# Substitutions in a minibinder against a Devosia DUF2147 protein

The surface that the binder covers is formed by helices and loops of a DUF2147 domain-containing protein from Devosia sp., and it mixes nonpolar, polar and charged side chains. The binder is a helical miniprotein of 63 residues.

Target sequence: MRRLQKTQIQLGWCSLWRWYLRIVFFALLTGSALADSNFFAPKVVGTWFTKSQSQVTIEPCEQGYCGVLTNVVIPQFLIDKYGDNVAAMEGNYIDALNKDPALRGRPVLGLQILVLNSDTEQNRLEGTIYNPEDGETYNGFMEMIDDNNIRLSGCILFNLICLGEDWVRVTPSTASR

Starting binder sequence: MDLTAFELQLYLQALIYIKRNREKVKGISDEELEELKEFVIENLRKRGGYDGVIEFIEKIFSQ

All structures and effects on binding described here are computed by a structure prediction model, not measured in a laboratory. Each candidate is built on the current lead and compared with it. The first lead is the starting binder, which the model cannot place reliably on the target.

## 1. Q13V+G52W

With Q13V in binder helix 1 and G52W in helix 3, the candidate ranks worse. Neither it nor the lead has a dependable position on the target, so contacts cannot explain the loss, and the two substitutions cannot be judged separately.

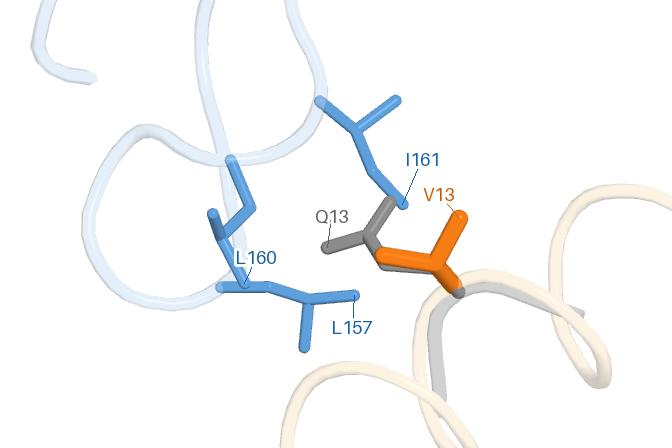
Q13V near target Leu157, Leu160 and Ile161, with the old binder laid onto the new pose; the old side chain is gray, the new one orange and the target's residues blue. Dashes in these pictures mark polar contacts in a single prediction; the text counts only contacts that most of the models share.

## 2. L12M

L12M, in helix 1, leaves predicted binding essentially unchanged. Methionine is a more flexible nonpolar residue of about leucine's size, and the complex is poorly defined with either. Leu12 stays.

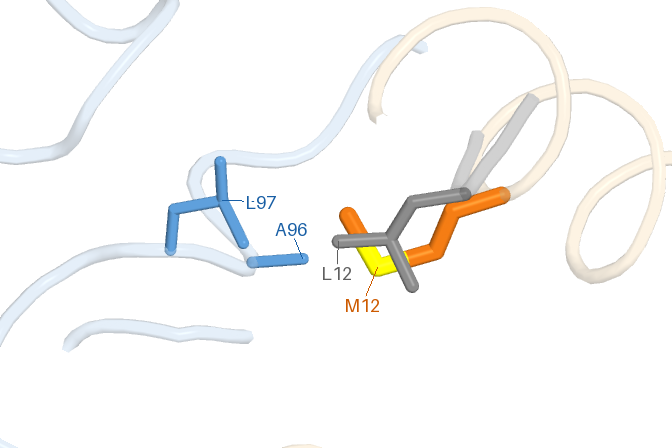
L12M with target Ala96 and Leu97.

## 3. Y50F

The predicted effect of Y50F is neutral. It removes a hydroxyl from a binder loop residue while keeping the ring, but with the binding mode still unresolved, this says little about the hydroxyl's value. Tyr50 is retained.

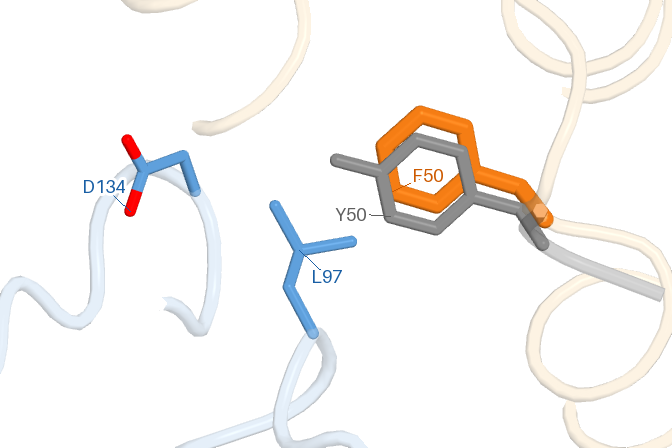
Y50F with target Leu97 and Asp134.

## 4. A14R

A14R ranks about the same as the lead and is not adopted. A long, positively charged side chain replaces a methyl group on helix 1, and no reliable contacts can be assigned to either.

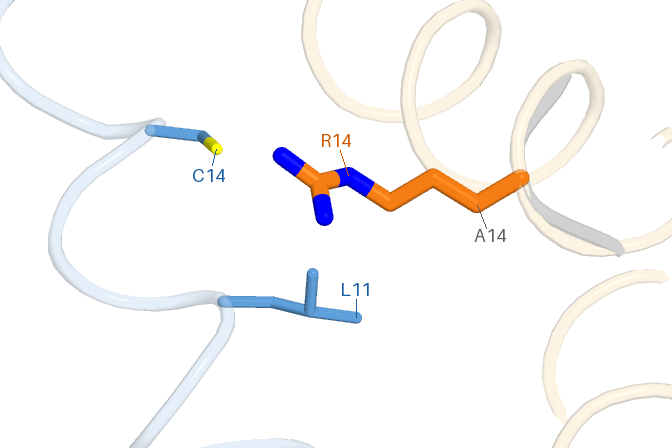
A14R near target Leu11 and Cys14, with the old binder laid onto the new pose.

## 5. Y17R

Y17R is predicted to destabilize the complex. Helix 1 gives up an aromatic ring for a charged chain. The ring may offer useful nonpolar surface, but both placements are too uncertain to confirm this.

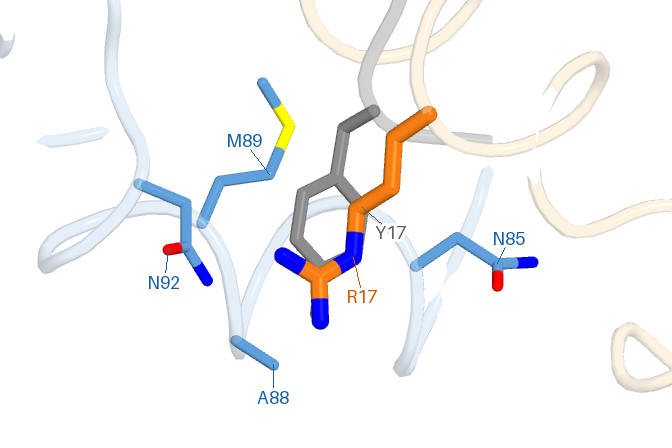
Y17R with target Asn85, Ala88, Met89 and Asn92.

## 6. Y17F

With Y17F, predicted binding is about the same. The model does now place the binder, with its Phe17 against target Ala88, Met89 and Asn92. This suggests a site for a ring, but the ranking does not rise, and the starting binder remains the lead.

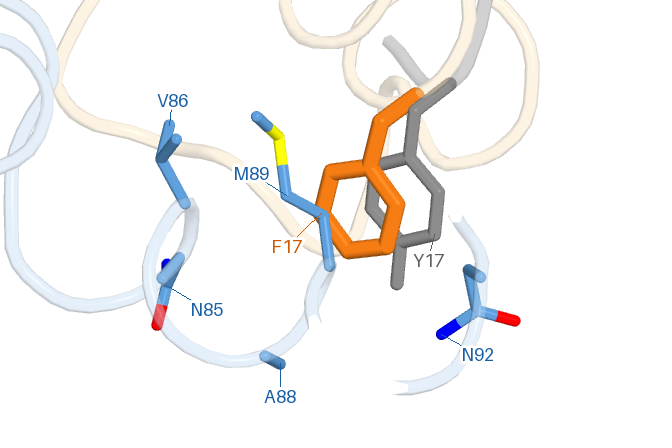
Y17F with target Asn85, Val86, Ala88, Met89 and Asn92.

## 7. Q13I+L36I

Combining Q13I in helix 1 with L36I in helix 2 reduces predicted binding. Both introduce β-branched side chains, which helices generally accommodate less readily than glutamine or leucine. That is only a possible cause, since the pose is unreliable before and after and neither substitution is tested alone.

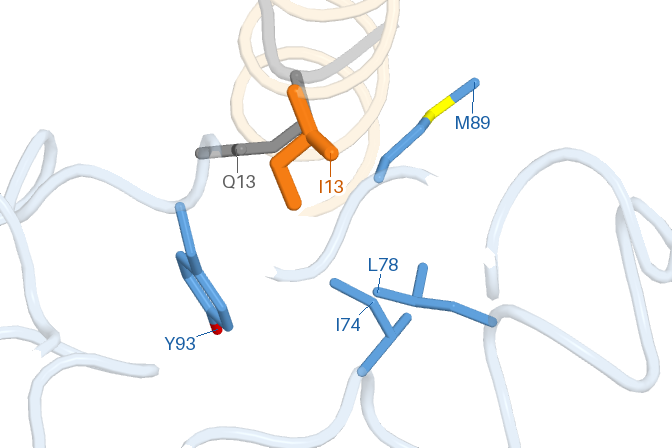
Q13I near target Ile74, Leu78, Met89 and Tyr93, with the old binder laid onto the new pose.

## 8. Q13R

Q13R has a negative predicted effect. There is no trustworthy interface from which to explain it, but the loss here belongs to binder position 13 alone. Arginine suits helices well, so size or charge seems a likelier cause than helix preference. Gln13 stays.

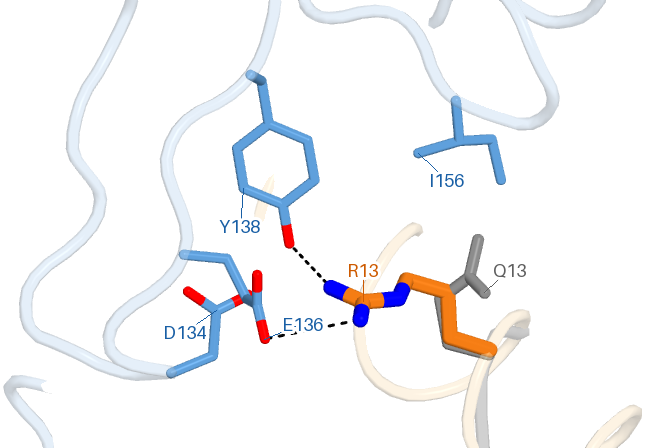
Q13R near target Asp134, Glu136, Tyr138 and Ile156, with the old binder laid onto the new pose.

## 9. Q9H+I28V

Q9H in helix 1, together with I28V in a loop, greatly improves predicted binding. The previously unplaced binder now adopts a defined position, with His9 against target Leu97 and Glu133 and Val28 just grazing target Tyr82.

Histidine's flat ring, with its polar nitrogens, plausibly suits a spot where a nonpolar and an acidic side chain meet. Its contacts are the more substantial, but the gain can only be credited to the pair. Both substitutions enter the new lead.

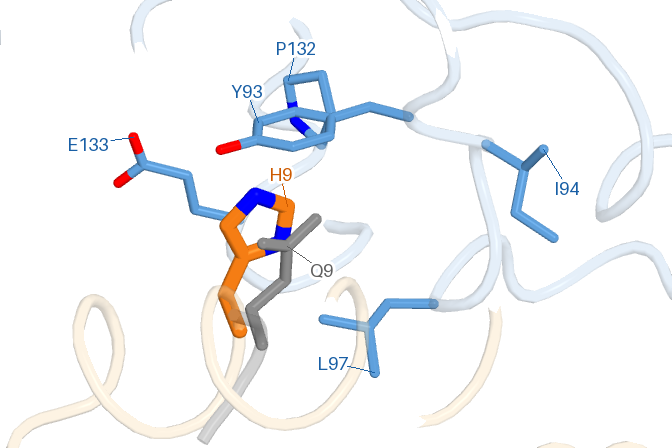
Q9H with target Tyr93, Ile94, Leu97, Pro132 and Glu133.

## 10. V25G

V25G is predicted to stabilize the complex. The binder's loop residue Val25 rests on target Asn85, whereas Gly25 makes no lasting contact. Helix 1, however, gains contacts: binder Gln13 with target Met89, Ala14 with Leu78, and Tyr17 with Asn85.

A smaller, more flexible loop residue may let the helix settle more closely, so that giving up one contact benefits the wider interface. This candidate becomes the lead.

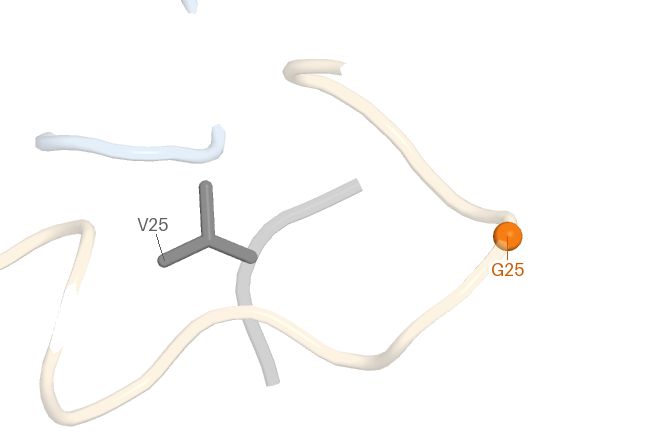
V25G with the old binder laid onto the new pose; no target residue is close enough to be drawn.

## 11. Y17F

Made in the current lead, Y17F leaves the ranking essentially unchanged. Tyrosine and phenylalanine both lie against target Asn85, Val86, Ala88, Met89 and Asn92. The ring therefore appears to supply the interaction, with little help from the hydroxyl, which also fits the earlier loss with arginine. The lead keeps Tyr17.

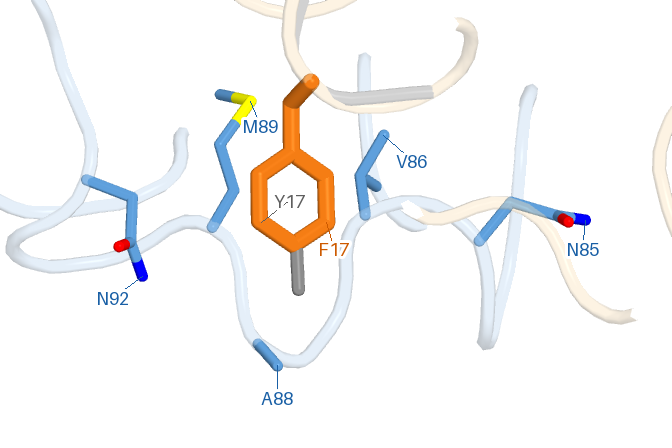
Y17F with target Asn85, Val86, Ala88, Met89 and Asn92.

## 12. I16E

I16E sharply reduces predicted binding. In the lead, Ile16 of helix 1 makes a hydrophobic contact with target Ile94; with glutamate, the model no longer finds a reliable binding mode. Placing a carboxylate against a nonpolar side chain would cost it hydration without offering a compensating partner, which probably accounts for the loss.

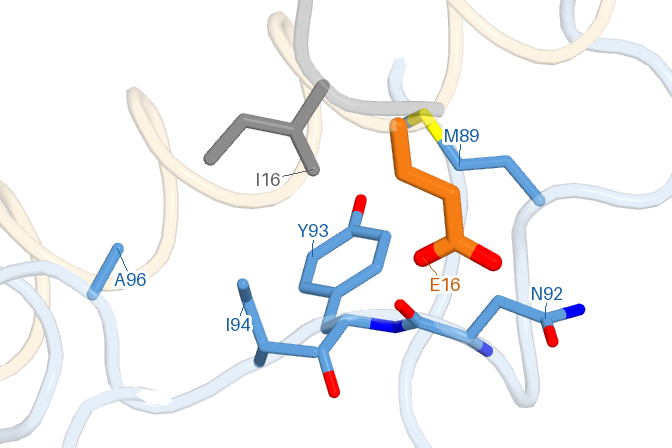
I16E near target Met89, Asn92, Tyr93, Ile94 and Ala96, with the variant laid onto the earlier design's pose.

## 13. H9V

H9V ranks worse than the lead. Binder His9 touches both Leu97 and Glu133 of the target, while valine keeps only the Glu133 contact. The shorter side chain seems unable to span the site, and it has no polar group to offer the acid. His9 is retained.

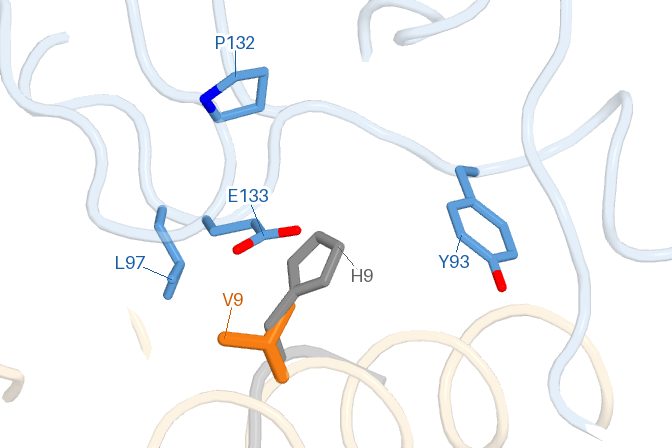
H9V with target Tyr93, Leu97, Pro132 and Glu133.

## 14. G52D

The predicted effect of G52D is strongly negative. Gly52, in binder helix 3, forms a backbone hydrogen bond with target Arg104. Aspartate replaces this with a salt bridge to the same arginine, and binder Phe56 loses its contact with target Ala96.

The charges are complementary, but making room for a side chain may displace helix 3 from its close fit. The earlier candidate containing G52W is consistent with a need for glycine, although it carries a second substitution.

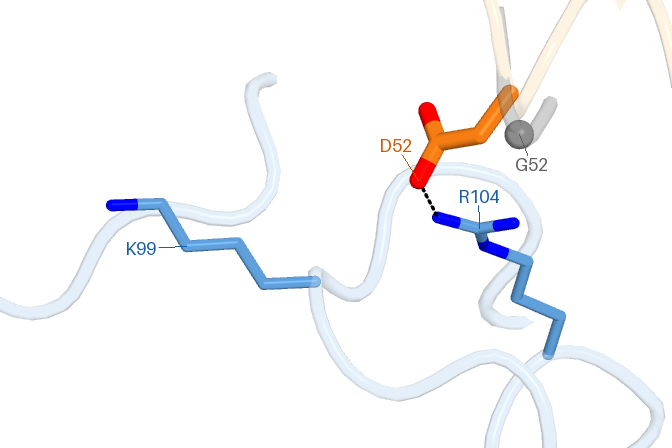
G52D with target Lys99 and Arg104.

## 15. I18V

I18V is predicted to destabilize the complex severely. Ile18 of helix 1 reaches target Tyr82, Asn85 and Val86, whereas valine reaches only Asn85. The side chain is shorter by just one carbon, yet both hydrophobic partners are lost. This site appears to need sufficient length as well as nonpolar character.

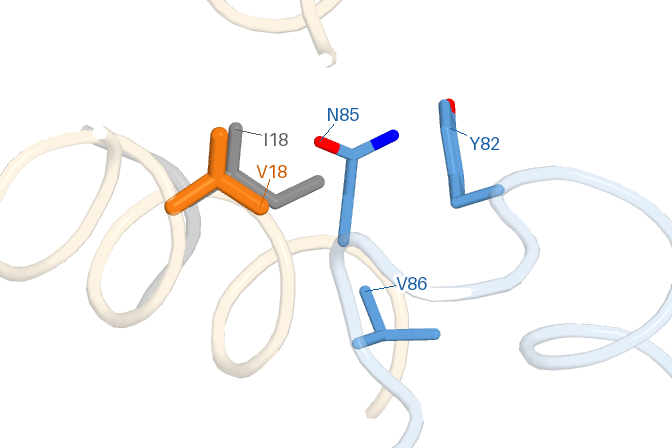
I18V with target Tyr82, Asn85 and Val86.

## 16. L12W

With L12W, the candidate ranks far worse. Binder Leu12 nestles against target Ala96 and Leu97, and with tryptophan the binder's placement becomes uncertain. The rigid indole is probably too bulky for this space. That reading agrees with the neutral result for the leucine-sized methionine, though that comparison involves a poorly defined complex.

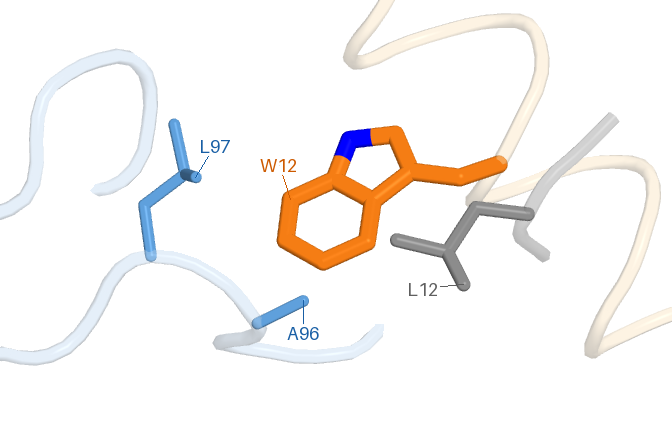
L12W with target Ala96 and Leu97.

## 17. L10M

L10M improves predicted binding. Leu10 of helix 1 sits against target Pro75, Phe77 and Tyr93; methionine keeps these partners and adds Leu78. Its binder neighbors also gain contacts: Phe6 with target Pro75, Glu7 with Phe77, and His9 with Pro132.

The longer, unbranched side chain likely adapts better to this hydrophobic cluster and lets the early turns of the helix draw closer. Met10 is carried forward in the new lead.

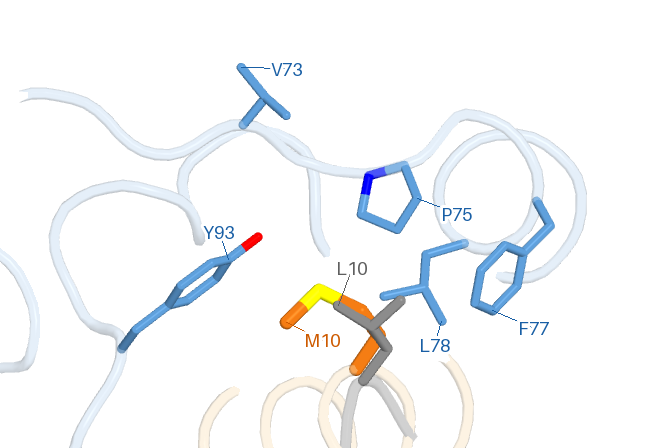
L10M with target Val73, Pro75, Phe77, Leu78 and Tyr93.

## 18. A5P

Predicted binding is essentially unchanged by A5P. Alanine and proline each only brush target Glu133. Proline usually disrupts helices, but position 5 lies near the start of helix 1, where its missing backbone NH should matter little. The lead keeps Ala5.

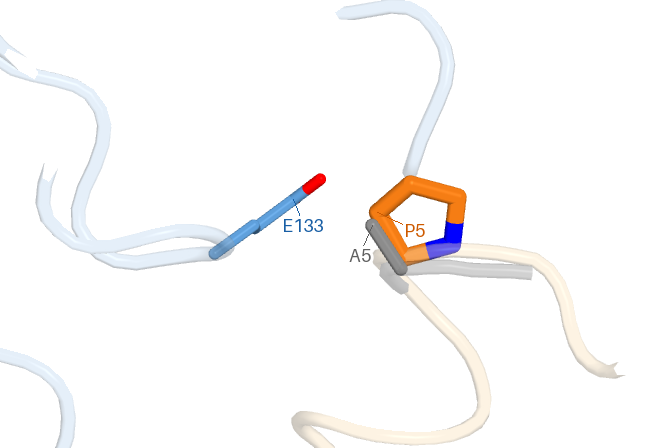
A5P with target Glu133.

## The resulting design

The best design is candidate 17, which carries Q9H+L10M+V25G+I28V. It ranks far better than the starting binder, and its interface is predicted with confidence.

Final binder sequence: MDLTAFELHMYLQALIYIKRNREKGKGVSDEELEELKEFVIENLRKRGGYDGVIEFIEKIFSQ

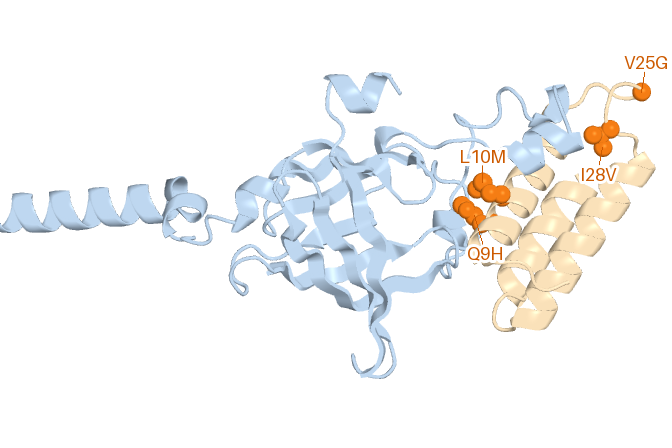
The whole final complex, with the target pale blue, the binder pale orange and the side chains that differ from the start as orange spheres.

## What the predictions favor against this target

Binder helix 1 carries most of the modelled interface, and the predictions favor nonpolar side chains of closely matched size along it. These are a flexible methionine at 10 for target Pro75, Phe77, Leu78 and Tyr93; a leucine-sized residue at 12 for Ala96 and Leu97; isoleucine at 16 for Ile94; and isoleucine at 18 for Tyr82 and Val86. Position 17 accepts tyrosine or phenylalanine over the target stretch from Asn85 to Asn92.

Polar groups have specific places. Binder His9 spans target Leu97, Pro132 and Glu133, while Gln13 lies against Met89 and Tyr93 and hydrogen-bonds to the backbone of Ile94. Binder Tyr50 touches target Leu97 and hydrogen-bonds to the backbone of Asp134, although that bond is untested in the settled complex.

Glycine is favored at binder position 25, where it may let helix 1 settle, and at 52, where the backbone meets target Arg104. Nearby, binder Val53 covers target Leu97, and Phe56 covers Ile94, Ala96 and Arg104.

The predictions argue against the charged residues tried at binder positions 13, 16, 17 and 52, even where a salt bridge forms, against shortening 9 or 18 to valine, and against tryptophan's bulk at 12.